Q: The starting design is a 69-residue minibinder against an alpha/beta fold hydrolase from Actinomycetes.

Target: MLGPEWLNDRVWHIGFNRLAEVNEQLVRGREDIYFGFEFDINALKKLPDYAVRYYIRTLAAHRDALRGSFNFYRALDTTLAQNVERQKAGLLTMPILAIGGAASVGEGVGETMNTVAHNVQSLVIPDCGHWVAEEAPEEMLAALTTFLAPDRDRG

Starting binder: SEYVNPVPLEGTDVVLRALEEQFSRRLAPLLDDDDEVSIDLFTDPLGTELYFGFRVRDRLAVFSSPLIF

How does it sit?

A: Its third strand pairs with target P95, L97 and I99 through backbone hydrogen bonds. Binder V15, L16, L41 and L50 surround target F72, binder R26 forms a salt bridge with target E134, and the tail reaches target Y55 and W131. All structures and binding outcomes here come from computation, not experiment. Each variant edits the template, the best design so far.

Q: What happens with Q22D, L60V and A61I?

A: Binder Q22 hydrogen-bonds to target Y55, L60 touches target I96, and A61 grazes target L144 and F147. Predicted binding is about the same. Isoleucine rests against target L144, F147 and L148 and valine preserves strand pairing, but aspartate loses the hydrogen bond, so the effects may cancel.

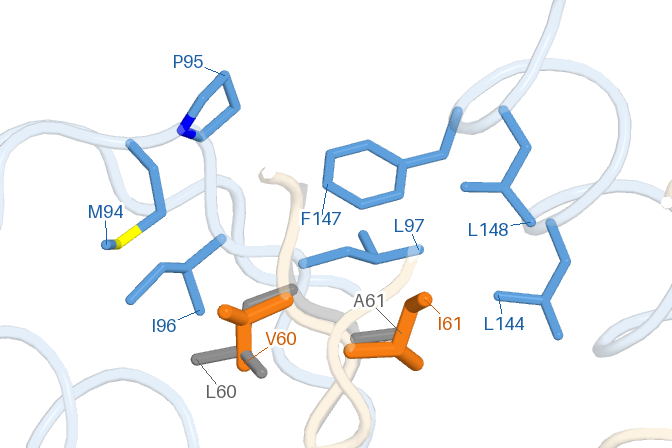
L60V and A61I beside target I96, L144 and F147, with old side chains gray, new ones orange and target residues blue. These views use one predicted model apiece and draw its polar contacts as dashes; a bond that most other predictions lack is treated as absent in the text.

Q: And P45V, F63L and I68V?

A: Binder P45 skims target L80, F63 meets target I99 and M140, and I68 touches target F72. The variant is expected to bind comparably. Binder V68 loses target F72, but leucine retains phenylalanine's partners, suggesting an aliphatic group can cover that patch.

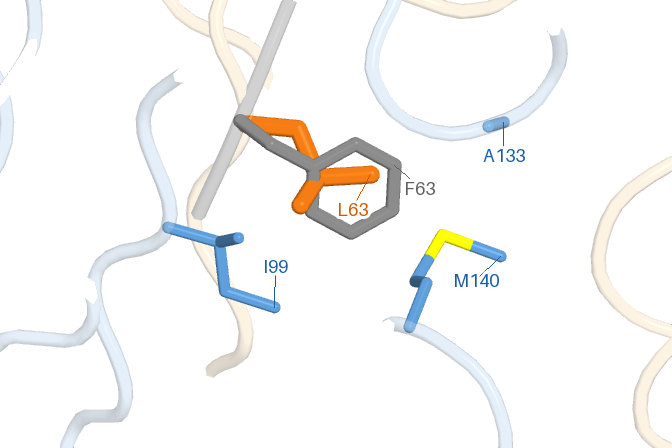
F63L near target I99, A133 and M140.

Q: What about V62A, L67I and F69S?

A: Binder V62 touches target V109 and M113, L67 meets target Y55, T58 and L59, and F69 lies against target F35 and W131. Predicted binding hardly moves. Alanine keeps the strand pairing, isoleucine keeps leucine's partners, and serine still reaches target W131, so the terminal ring seems dispensable.

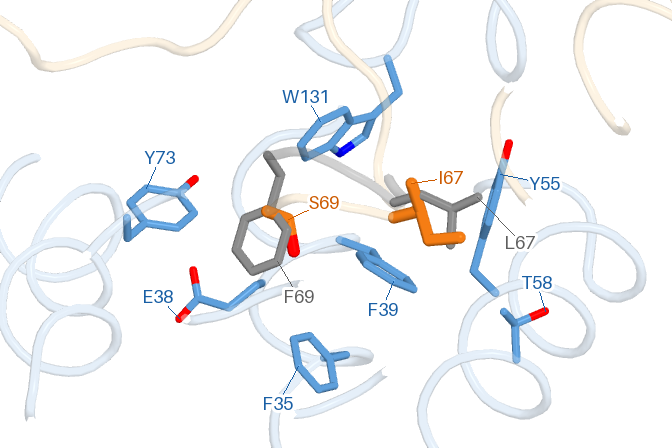
F69S and L67I among target F39, Y55, T58 and W131.

Q: How do Y3T, D58M and I68Y fare?

A: Binder Y3 touches target R86 and L92, D58 brushes target M94, and I68 contacts target F72. Binding is predicted to be similar. Threonine makes a backbone hydrogen bond to target R86, methionine stays peripheral, and Y68 meets target Y55, perhaps an even trade.

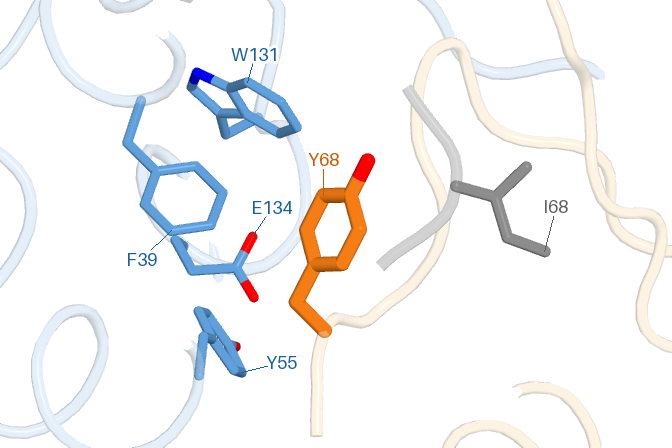
I68Y near target Y55 and W131, with the old binder overlaid on the new pose.

Q: What of V14A, R57E and S64N?

A: Binder V14 touches target A65, while R57 hydrogen-bonds to target L148's backbone and S64 to target H130. Predicted binding is essentially unchanged. Asparagine preserves the histidine bond. Alanine makes only light contact and glutamate nothing lasting, suggesting the lost interactions contribute little here.

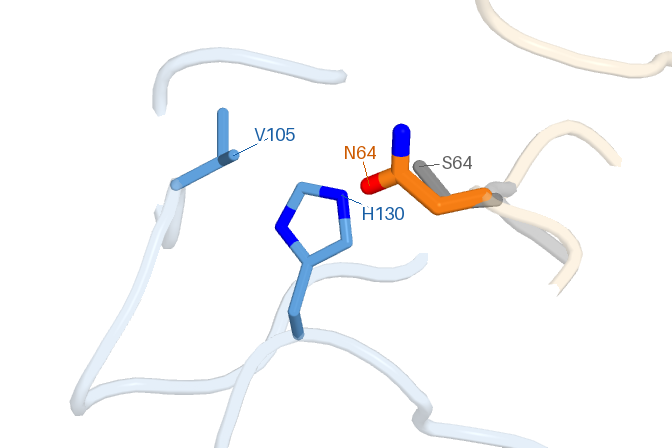
S64N beside target V105 and H130.

Q: What do Y3Q, Y51W and V62W do?

A: Binder Y3 meets target R86 and L92, while Y51 and V62 face the target helix carrying V109. This variant is expected to be a weaker binder. Glutamine makes little contact, both tryptophans retain their predecessors' partners, and binder L27 and V56 lose target L144 and L148. Added bulk may shift the binder, though no edit is isolated.

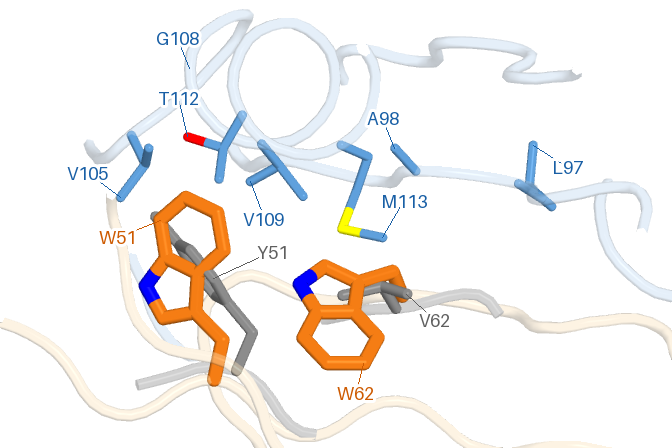
V62W and Y51W against target V105, V109, T112 and M113.

Q: And E49F, R57L and F69A?

A: Binder E49 touches target V105, R57 bonds to target L148, and F69 contacts target H13 and W131. Predicted binding stays level. Binder F49 adds target V11, leucine lies along target D151 and R152, and alanine's backbone bonds to target H13 and Y73, possibly offsetting the missing ring.

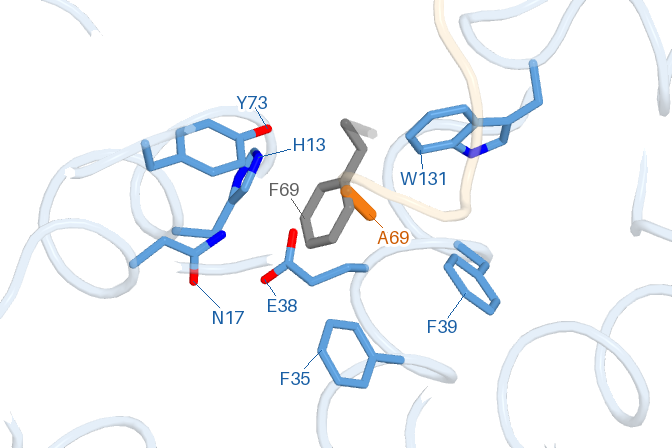
F69A among target H13, F39, Y73 and W131.

Q: What about Y3V, L50R and L60F?

A: Binder Y3 touches target R86, L50 nestles among target F72, Y73 and L76, and L60 meets target I96. Predicted binding is weaker. Valine disengages, arginine bonds to target F72's backbone, and phenylalanine adds target M94. A charge in that hydrophobic patch is plausibly costly, though the larger ring could also contribute.

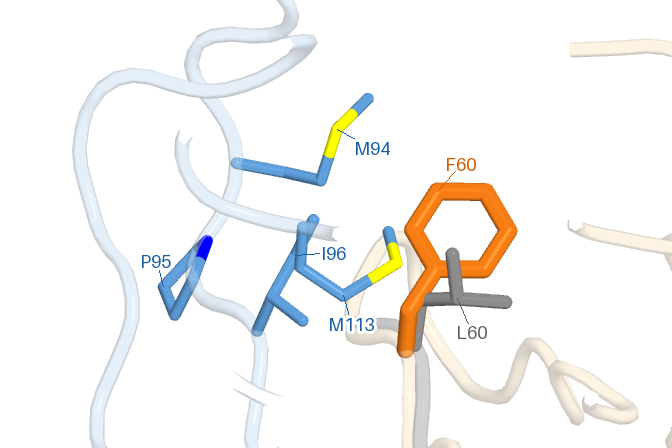
L60F beside target M94, P95 and I96.

Q: How about E10D, T43V and Y51F?

A: Binder E10 forms a salt bridge with target R67, T43 touches target T79 and L80, and Y51 meets target V109 and T112. The prediction is for similar binding. The salt bridge disappears, while valine adds target L76 and phenylalanine adds target V105, nonpolar gains that may compensate.

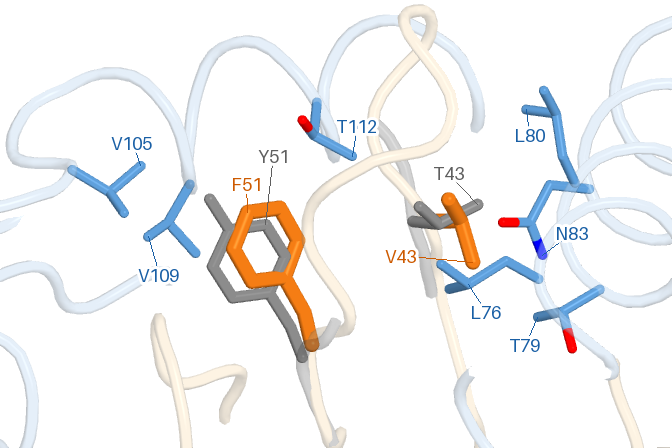
T43V and Y51F near target L76, L80, V105 and V109.

Q: What comes of L60V, F63Y and I68V?

A: Binder L60 touches target I96, F63 meets target I99 and M140, and I68 contacts target F72. The variant is expected to be a stronger binder, and all three edits enter the template. Tyrosine adds target V132 and A133, V60 meets target M94, and V68 adds target Y73. Tyrosine's longer reach may help, since each valine appears in an earlier neutral variant, but different companion edits leave the credit uncertain.

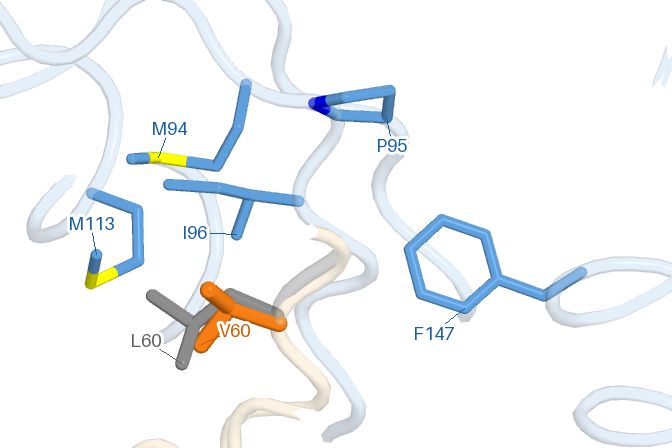
L60V beside target M94, P95 and I96.

Q: On that template, what about G11L, V14N and R57V?

A: Binder G11 skims target D64 and G68, V14 touches target H62 and A65, and R57 bonds to target L148. Predicted binding is weaker. Asparagine bonds to target H62, leucine and valine make only glancing contacts, and binder L9 and E10 lose packing against target N71 and R67. Replacing flexible glycine may distort that loop.

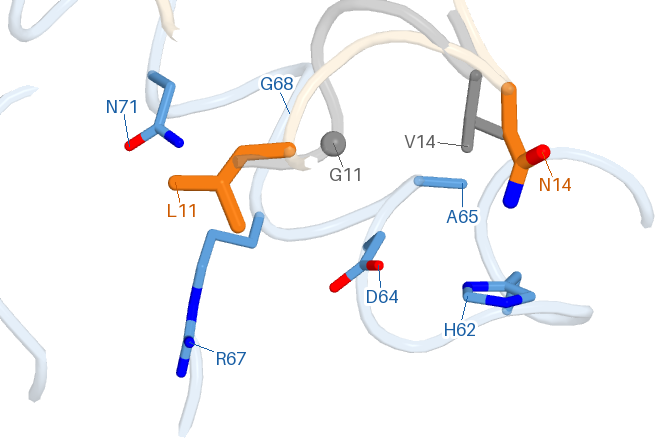
V14N and G11L near target H62, A65, R67 and N71.

Q: And L9M, E49P and R59P?

A: Binder L9 touches target N71 and E49 meets target V105, while R59 bonds to target F147's backbone and pairs with target D151's charge. Here predicted binding is far weaker. Methionine adds target A75, but P49 disengages and P59 loses those polar links. Proline, rigid and lacking an amide hydrogen, may also disturb the pairing strand, although the edits cannot be separated.

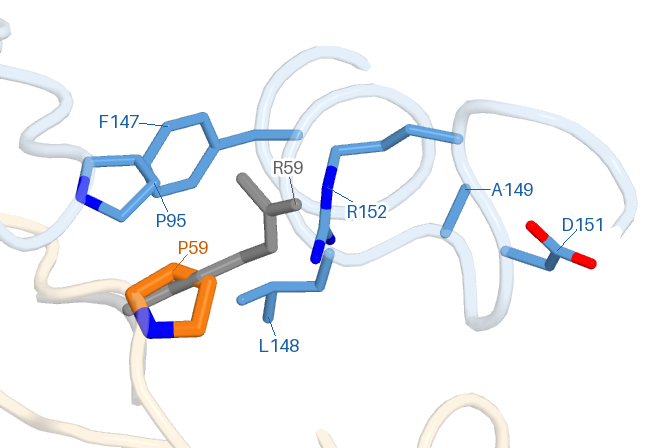
R59P beside target P95, F147, L148 and D151.

Q: What happens with E10P, A61I and F69P?

A: Binder E10 pairs with target R67 but lies near acidic target D64, A61 grazes target L144 and F147, and F69 touches target E38 and W131. Predicted binding is stronger, so the template takes all three edits. Binder P10 keeps its backbone bond to target N71, isoleucine contacts target I99, L144 and F147, and P69's backbone bonds to target H13 and Y73. Less repulsion, stiffer loops and fuller packing may combine; A61I's earlier variant shows no net gain.

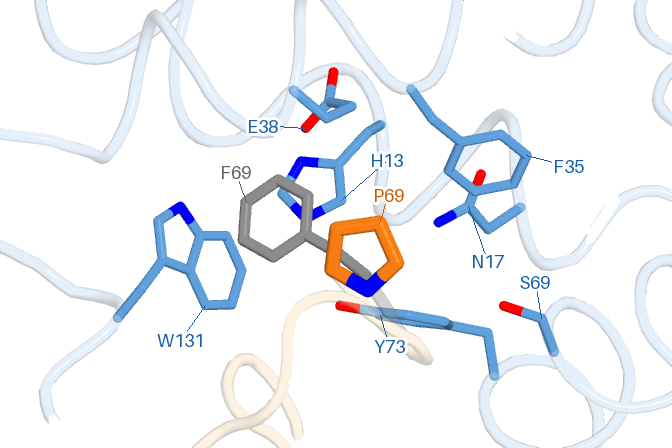
F69P among target H13, F35, E38, Y73 and W131.

Q: From there, how do Y3F, Q22D and V56I fare?

A: Binder Y3 now has no stable partner, Q22 touches target Y54 and bonds to target Y55, and V56 meets target L148. Expected binding is much the same. Phenylalanine stays free and isoleucine keeps valine's contact. Aspartate retains the hydrogen bond, perhaps making its closeness to acidic target E134 tolerable.

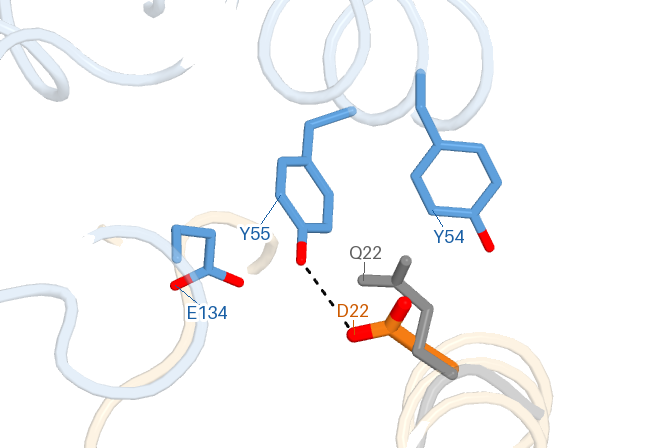
Q22D near target Y54, Y55 and E134.

Q: What of V15T, F23Y and L30M?

A: Binder V15 touches target A65, G68 and F72, F23 brushes target L144, and L30 meets target L141, L144 and T145. A weaker binder is expected. Threonine keeps only target F72, tyrosine finds no lasting partner, and methionine loses target L141. The binder helix probably fits less snugly with a more polar face.

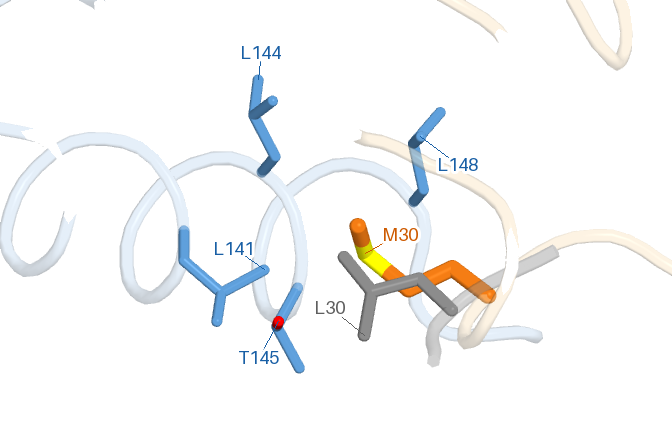
L30M beside target L141, L144 and T145.

Q: How about Q22D, L41S and V56I?

A: Binder Q22 bonds to target Y55, L41 touches target F72, and V56 meets target L148. Predicted binding holds steady. Aspartate and isoleucine preserve those contacts, while serine only skims target F72, which other binder residues may cover well enough.

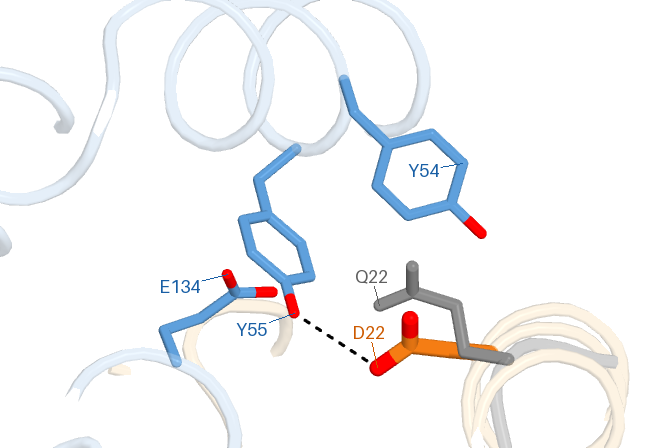
Q22D with target Y54, Y55 and E134.

Q: And R26E, L67P and V68I?

A: Binder R26 bonds to target Y55 and pairs with target E134, L67 touches target Y55, T58 and L59, and V68 meets target F72 and Y73. The variant is expected to be a weaker binder. Glutamate sits near target E134, proline shifts to target W131, and isoleucine moves to target L59. Charge repulsion and a rearranged tail are both plausible causes.

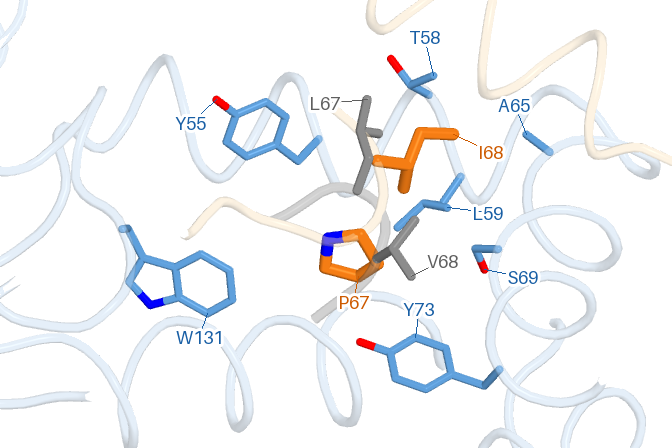
L67P and V68I among target Y55, L59, Y73 and W131.

Q: Which design is best overall?

A: The template carrying E10P, L60V, A61I, F63Y, I68V and F69P, which is expected to be a stronger binder than the starting design.

Its sequence: SEYVNPVPLPGTDVVLRALEEQFSRRLAPLLDDDDEVSIDLFTDPLGTELYFGFRVRDRVIVYSSPLVP

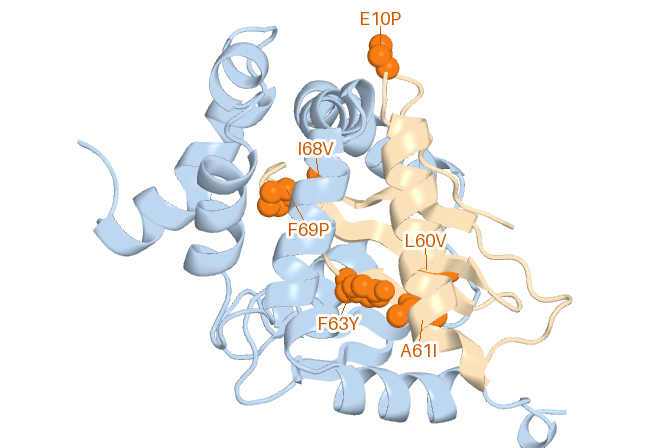
The whole final complex, with the target pale blue, the binder pale orange and side chains that differ from the start as orange spheres.

Q: What does this target want from a binder?

A: The predictions favor a strand paired with target P95, L97 and I99, carrying branched hydrophobics at binder positions 60 to 62 and tyrosine at 63. They favor nonpolar binder residues at 15 and 50 around target F72, and leucines at 30 and 67 against target helices. Arginines at binder 26 and 59 complement target E134 and D151, while proline suits binder 10 and 69. Binder positions 22 and 41 tolerate smaller polar groups.

Because the edits come in groups, the cautions are inferences. In the binder, the predictions favor avoiding large aromatics at 60 and 62, positive charge at 50, negative charge at 26, bulk at 11, added polarity on the helix face, and proline at 49, 59 or 67.